User: The target is a DUF5018-related domain-containing protein from Chitinophaga.

Target sequence: MYNNRFKWPAGCLVMLLFMFTSCLKKDLPDYPLWDKSEIDNVYVEHRYESGQIYNGKPVVAYQRLTVASKTVDAATNTISITLAVPAANGSFTDAERAKVSINKLWVYFDISTAATMKGTNGTPAPGDPANASKSLTYTVTAANGQQKNWTLNLKF

Starting minibinder: DEREEVFEEAVDEALELAERAGVSKERVREEVREVKKHPFSDRPRRRLLEVLEDIMRNAKTEEDITRAYKVIAKIRKYFAEQLAVQQ

The two are predicted to dock like this:
């Protein structure tokens, strides 16, 4: 037994353990994310049947499209993205690549963990397939109720 | 109460979708426990949303992708409401 190394009173050792566990268990200061109604990132995908089967059903694969350019107009809350279709790879063959269309894209967003988001004016919810031949419009609502209306323009 | 019931229903759907997508249900359970343990910390909320996004990316059908995103939306609403009560 390591008696010389444990001459400290048991109370002192317990206090040291609490100090270490308190640092590890302490909630980090949480920045107030409840006022944020910004769109931090936009992701655009093409989804397709991969040719694989799982549990008797066709597997849907995805291909993230390249953001060739992105501009944000803060005065109008308008995001404009020029998309590029990446090279064929795996199940994303040249034939599948040719099927990529502005009329059916999946759009996803990074927003505050405390914000909510919905499509407006006929724009489908994020995660539903969207026809981006027209502007896509969304409302982002912060936890404190502040809202911003965003416009997303996509083109190739 | 009602917020917690909606959250638990969303978690149950996330577990079903995880199984269908081949994503570990234990990853979902672990991050749900972390969110409950640290309800006002951004990191656990972010991690849970990342697991749900992985479920969405691995979903096998368009319907399951849509369902996964709707679960994400419900979880974000829960977080927003929880933080609003903190005020």
């Amino acid at each position: 037994m390591y008696n010389n190394r444990f001459k400290w009173p048991a109370g002192c050792l317990v206090m040291l353990l609490f100090m270490f566990t308190s640092c590890l268990k302490k909630d980090l200061p949480d920045y107030p994310l409840w006022d944020k109604s910004e769109i931090d990132n936009v992701y655009v995908e093409h989804r397709y049947e991969s040719g694989q089967i799982y549990n008797g059903k066709p597997v849907v694969a995805y291909q993230r499209l390249t953001v060739a350019s992105k501009t944000v107009d803060a005065a109008t809350n308008t995001i404009s993205i020029t998309l590029a279709v990446p090279a064929a790879n795996g199940s994303f063959t040249d034939a599948e690549r040719a099927k990529v269309s502005i009329n059916k894209l999946w759009v996803y967003f990074d927003i505050s963990t405390a914000a909510t988001m919905k499509g407006t004016n006929g724009t489908p919810a994020p995660g539903d397939p969207a026809n981006a031949s027209k502007s896509l419009t969304y409302t982002v609502t912060a936890a404190n109720g502040q809202q911003k209306n965003w416009t997303l323009n996509l083109k190739f | 109460d009602e917020r917690e019931e909606v959250f638990e229903e969303a978690v149950d759907e996330a577990l079903e979708l995880a199984e269908r997508a081949g994503v570990s249900k234990e990853r979902v359970r672990e991050e749900v426990r972390e969110v409950k343990k640290h309800p006002f910390s951004d990191r656990p909320r972010r991690r849970l949303l990342e697991v749900l996004e992985d479920i969405m990316r691995n979903a096998k059908t368009e319907e399951d992708i849509t369902r996964a995103y709707k679960v994400i939306a419900k979880i974000r609403k829960y977080f927003a409401e929880q933080l609003a009560v903190q005020q």

Reply: Every structure and effect on binding here is a computational prediction, not a measurement.

User: How does R45L+K60Q+R76Q in the binder affect binding?

Reply: Negatively, by a large predicted margin. Originally, Arg45 hydrogen-bonds to target Thr113, Lys60 pairs backbones with target Val60, and Arg76 hydrogen-bonds to the backbone of target Ile111 and Ser112. The variant cannot be placed reliably, perhaps for lack of those arginine bonds.

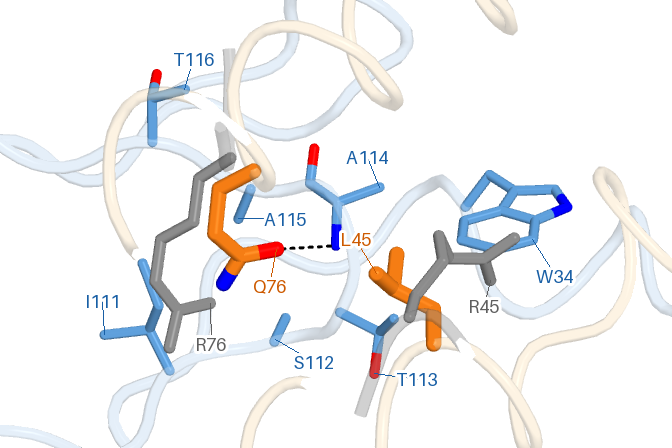
R76Q and R45L near target Ile111 and Thr113, with old side chains gray, new ones orange and target residues blue. The close-ups each come from a single predicted structure, whose polar contacts are dashed; the description keeps to bonds found in a majority of the models.

User: Is K60L+I65S+Y69F likely to reinforce the interaction?

Reply: No, it is predicted to undermine it. Leu60 keeps the backbone bond but loses target Val59, while Phe69 preserves the tyrosine's packing. Ser65 trades packing against target Arg47 and Val60 for a hydrogen bond to that arginine, so reduced nonpolar contact may be the cost.

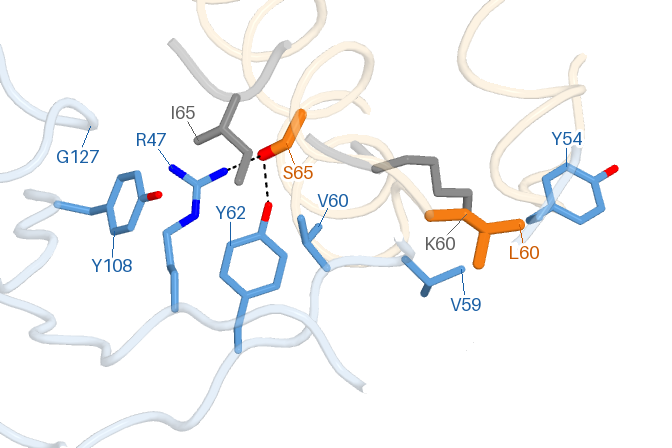
K60L and I65S beside target Arg47, Tyr54 and Val60.

User: Does R43F+R45Y+R76G+F79Y represent an improvement?

Reply: No, a large computed regression, with no dependable binding position. Arg45 and Phe79 originally meet target Thr113, while Arg43 has no lasting contact. Glycine removes the hydrogen-bonding side chain of binder Arg76 and may also loosen helix 4.

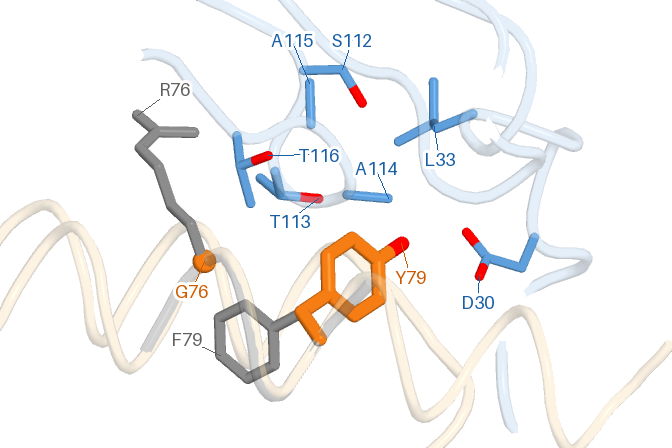
R76G and F79Y, overlaid on the earlier pose, near target Ser112 and Thr113.

User: Is H38F+F79Q+A80Y predicted to bind more strongly?

Reply: No, it is predicted to bind far more weakly, and its placement is uncertain. In the starting binder, His38, Phe79 and Ala80 touch target Asp27, Thr113 and Ala143, respectively. Tyrosine may be too bulky where the alanines meet.

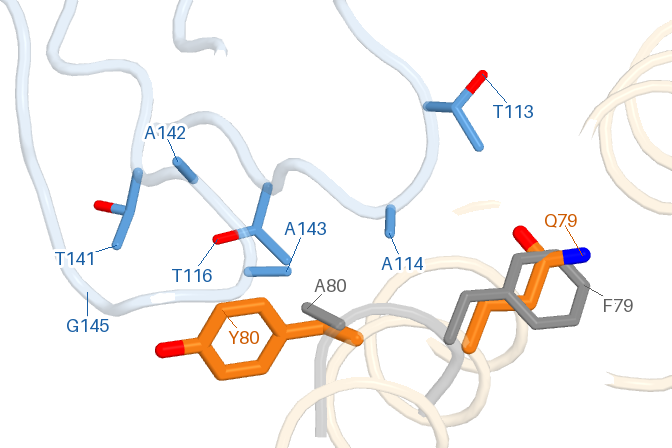
A80Y and F79Q near target Thr113 and Ala143.

User: What's the effect of M56K+Y69F+R76Q+A80T?

Reply: Strongly negative in the prediction, with no trustworthy complex. Met56 and Tyr69 originally lie against target Tyr108, where a charged lysine may fit poorly. Shortening binder Arg76 or putting branched threonine opposite target Ala143 could also contribute.

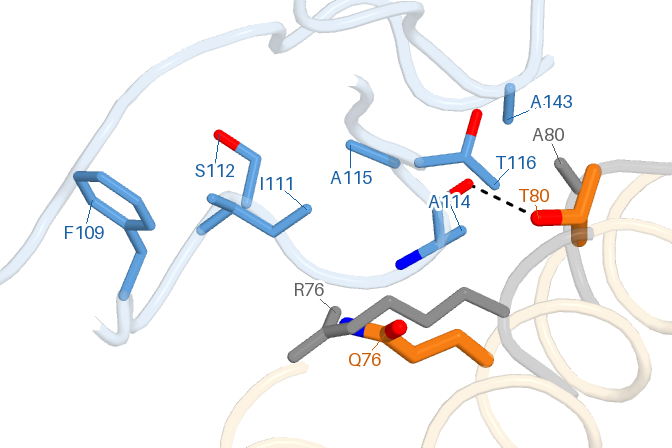
A80T and R76Q near target Ile111 and Ala143.

User: Is the interaction likely to be reinforced by M56H+K60R+E62K+A80K?

Reply: No, it is expected to be severely undermined. No clear arrangement emerges. Polar side chains replace nonpolar ones facing target Tyr108 and Ala143, and the charge reverses at binder Glu62, which only grazes target Val60 and Trp106. These effects cannot be separated.

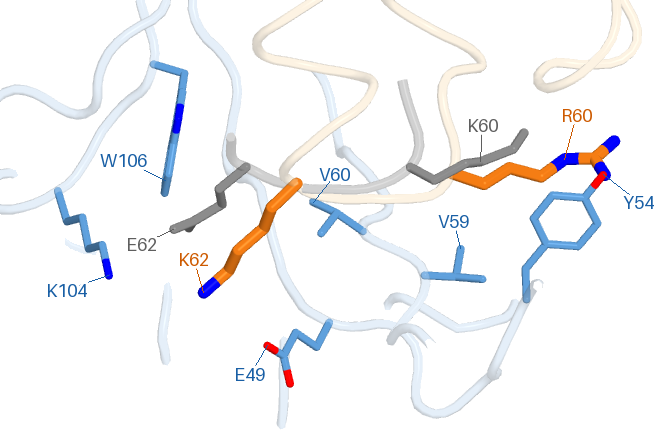
K60R and E62K near target Tyr54, Val60 and Trp106.

User: Does F40L+R46K+I65P+R76L improve binding?

Reply: No, the prediction is a large regression, without a settled pose. Proline may distort binder helix 4 where Ile65 meets target Arg47 and Val60, and leucine cannot reproduce Arg76's hydrogen bonds to the target backbone.

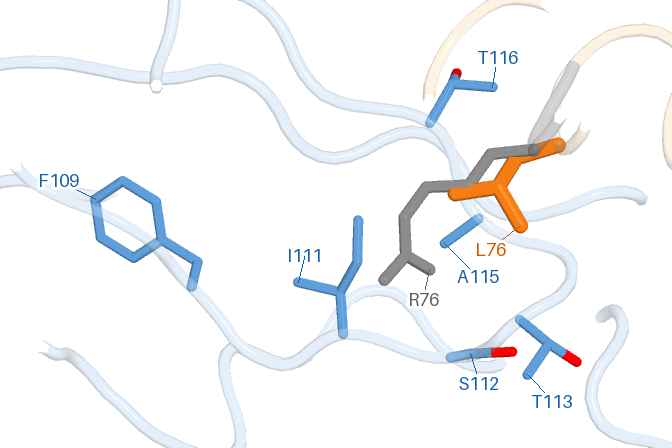
R76L, overlaid on the earlier pose, near target Ile111 and Ser112.

User: Should R45M+R46K+L83E bind more strongly?

Reply: No, its modelled binding is much weaker and its position unresolved. Both original arginines rest against target Thr113, and methionine gives up a hydrogen bond there. Glu83 puts charge where leucine covers target Ala114, plausibly a poor match.

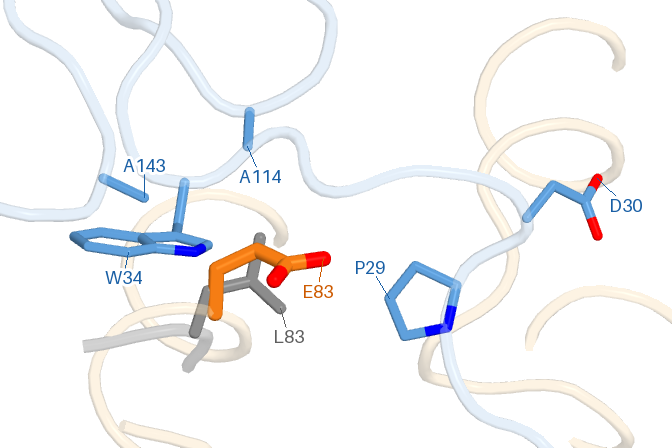
L83E near target Trp34 and Ala114.

User: What does E53R+M56Y+I65K+L83F do to binding?

Reply: The predicted effect is positive, making this the best design so far. Unlike Glu53, which has no stable contact, Arg53 forms a salt bridge with target Asp110 and lies against target Tyr108. Tyr56 retains the methionine's contact with that ring and adds hydrogen bonds to target Arg47 and the backbone of target Gly127. Phe83 exchanges target Ala114 for target Trp34 and Ala143.

Lys65 keeps the isoleucine's packing but brings like charge near target Arg47, which gains a salt bridge with binder Glu62. Charge pairing and aromatic packing plausibly explain the gain, though no substitution is isolated. All four carry forward.

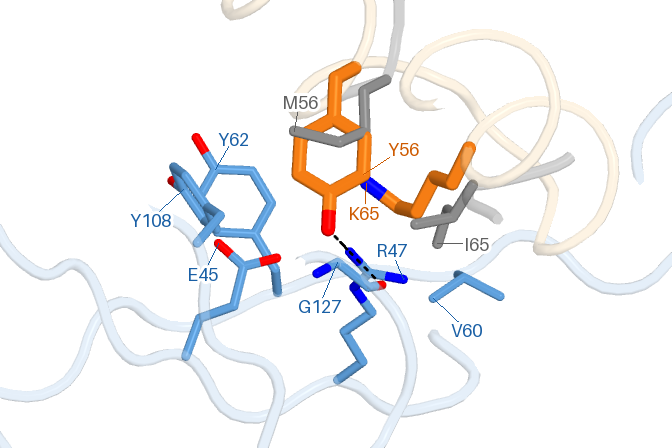
I65K and M56Y near target Arg47, Tyr108 and Gly127.

User: Is adding D42T+R57V+K60D+R76L likely to reinforce that design's binding?

Reply: No, it is predicted to undermine it greatly, leaving no reliable pose. The substitutions alter the binder's partners for target Thr113, Tyr62, Tyr54 and Ile111, respectively. Three long, basic side chains become shorter ones that may no longer reach.

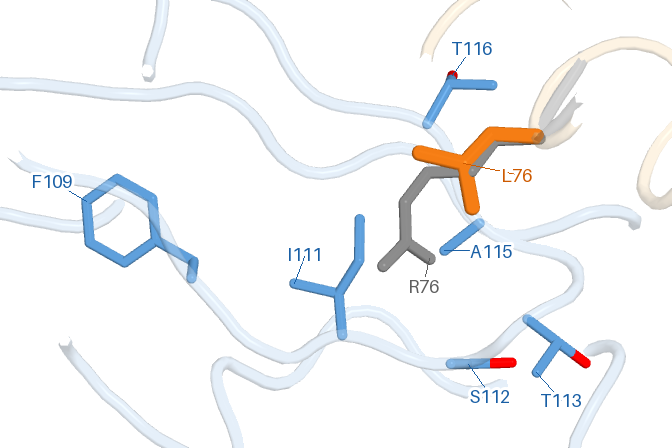
R76L, superimposed on the earlier pose, beside target Ile111 and Ser112.

User: Is R45K+A59L+A80N an improvement?

Reply: No, a large predicted regression, with uncertain docking. Lysine may miss Arg45's hydrogen bond to target Thr113. Binder Ala59 and Ala80 only brush the target, near its Val60 and Ala143 respectively, yet larger replacements could crowd those spots.

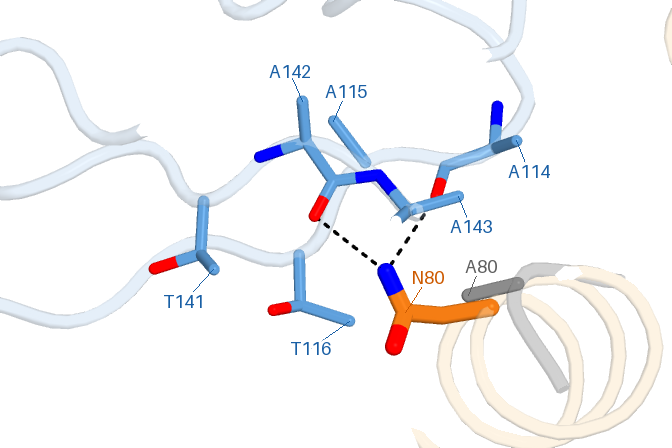
A80N near target Ala114, Thr116 and Ala143.

User: Is D42E+Y56M+R76Q+F83L predicted to bind more strongly?

Reply: No, the prediction is far weaker binding. Met56 loses the tyrosine's hydrogen bonds to target Arg47 and Gly127, and Glu42 loses the aspartate's bond to target Thr113. However, Gln76 still bonds to the backbone of target Ser112, and Leu83 still touches target Trp34. Binder Arg53, Arg57 and Lys65 each lose a packing partner, suggesting that Tyr56 may help organize its surroundings.

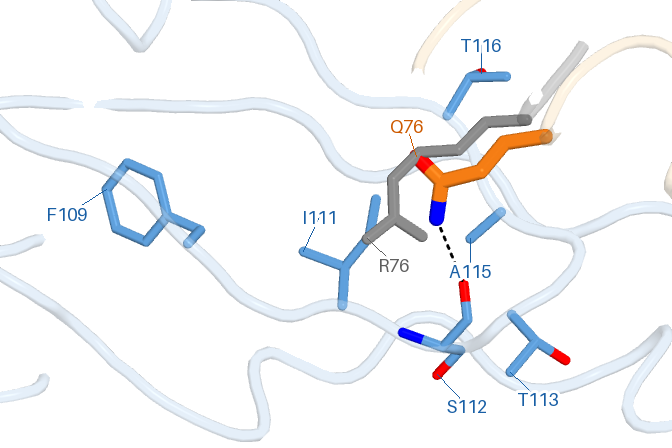
R76Q near target Ile111 and Ser112.

User: What's the effect of D42R+R76E+Q86E?

Reply: Sharply negative, as computed, with no credible placement. Charge reverses at binder Asp42 and Arg76, and Glu86 adds charge where glutamine meets target Trp34. Glutamate cannot donate hydrogen bonds to the target backbone as arginine does, which may matter.

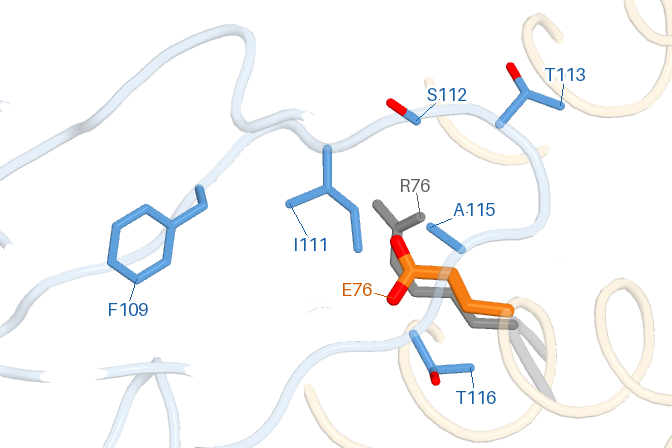
R76E near target Phe109, Ile111 and Ser112.

User: Would R53V+Y69L+R76F+F79S reinforce the interaction?

Reply: No, it is expected to weaken it greatly, and the geometry is unresolved. Valine cannot keep the salt bridge to target Asp110, nor phenylalanine the hydrogen bond to target Ser112. Leu69 also removes the ring lying against target Tyr108, Pro126 and Gly127.

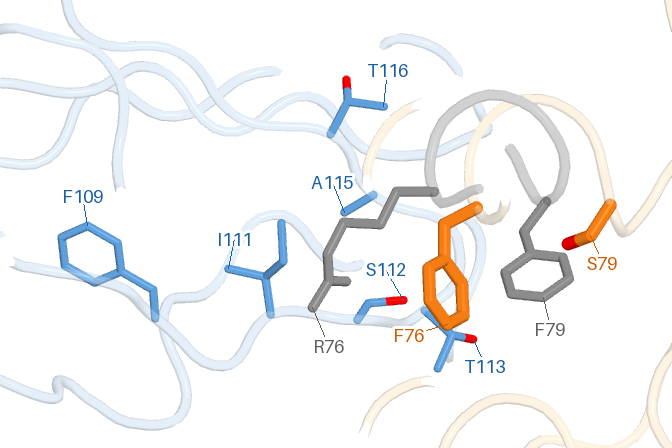
R76F and F79S, overlaid on the earlier pose, near target Ile111 and Thr113.

User: Does R45K+R57E+E63Q+F79M represent an improvement?

Reply: No; predicted binding is about the same, so the best design so far stays. Glu57 turns a like-charge pairing with target Arg64 into a salt bridge, and Met79 meets target Ala114. However, Gln63 loses a salt bridge to target Lys57, and Lys45 a hydrogen bond to target Thr113. The binder shifts, and its Tyr56 loses the bond to target Gly127. Gains and losses may cancel.

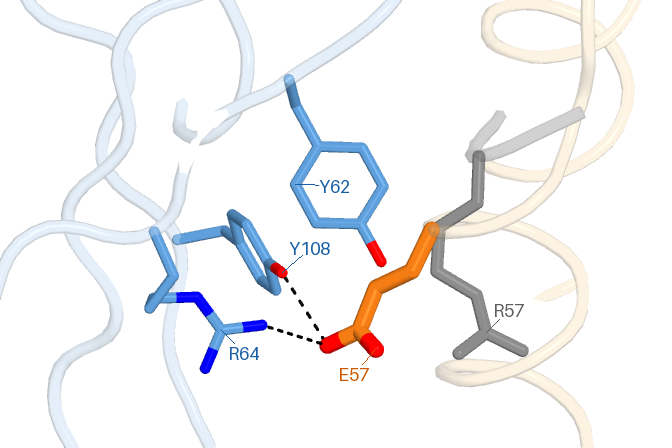
R57E near target Tyr62, Arg64 and Tyr108.

User: Is D42E+D64G+Q82K predicted to bind more strongly?

Reply: Yes, it is predicted to bind far more strongly, and all three substitutions are kept. Glu42 still touches target Leu33 and packs against target Thr113 instead of hydrogen-bonding to it. Binder positions 64 and 82 make no lasting target contact before or after.

Elsewhere, binder Arg46 and Arg53 gain packing against target Thr113 and Asp110, respectively, and Arg76 bonds to the backbone of target Phe109, while some contacts with target Arg47 and Gly127 disappear. These exchanges do not clearly explain so large a gain, and D42E also appears in a much poorer variant.

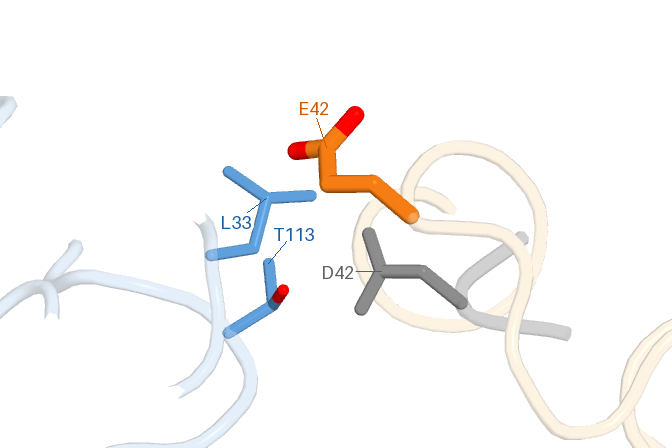
D42E beside target Leu33 and Thr113.

User: Which design is best overall?

Reply: The one carrying D42E+E53R+M56Y+D64G+I65K+Q82K+L83F. Its predicted binding is far better than the starting design's, with a confidently modelled interface.

Final sequence: DEREEVFEEAVDEALELAERAGVSKERVREEVREVKKHPFSERPRRRLLEVLRDIYRNAKTEEGKTRAYKVIAKIRKYFAEKFAVQQ

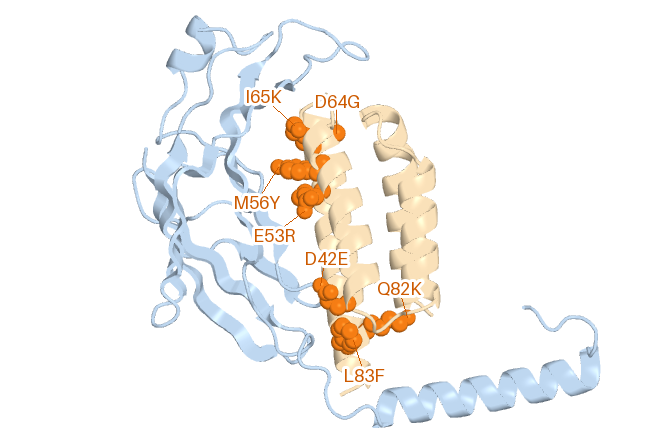
The final complex, with the target pale blue, the binder pale orange and side chains differing from the start as orange spheres.

User: What does this target want from a binder?

Reply: The predictions favor an interface carried by binder helices 3 and 4, although substitutions always come in groups, so individual preferences are inferences.

On helix 3, they favor Arg53 opposite target Asp110, and a hydrogen-bonding aromatic, Tyr56, among target Arg47, Tyr108 and Gly127. An acidic residue at 42 joins Arg45, Arg46 and Leu49 around target Thr113. In the following loop, Lys60 pairs backbones with target Val60.

On helix 4, they favor enough side chain at 65 to reach target Val60, Arg76 to bond with the target backbone, a small Ala80 against target Ala143, and a nonpolar residue such as Phe83 beside target Trp34.

They disfavor proline at binder position 65, negative charge at 83 and, most consistently, replacing Arg76 or enlarging Ala80: every variant doing either is predicted to bind far more weakly.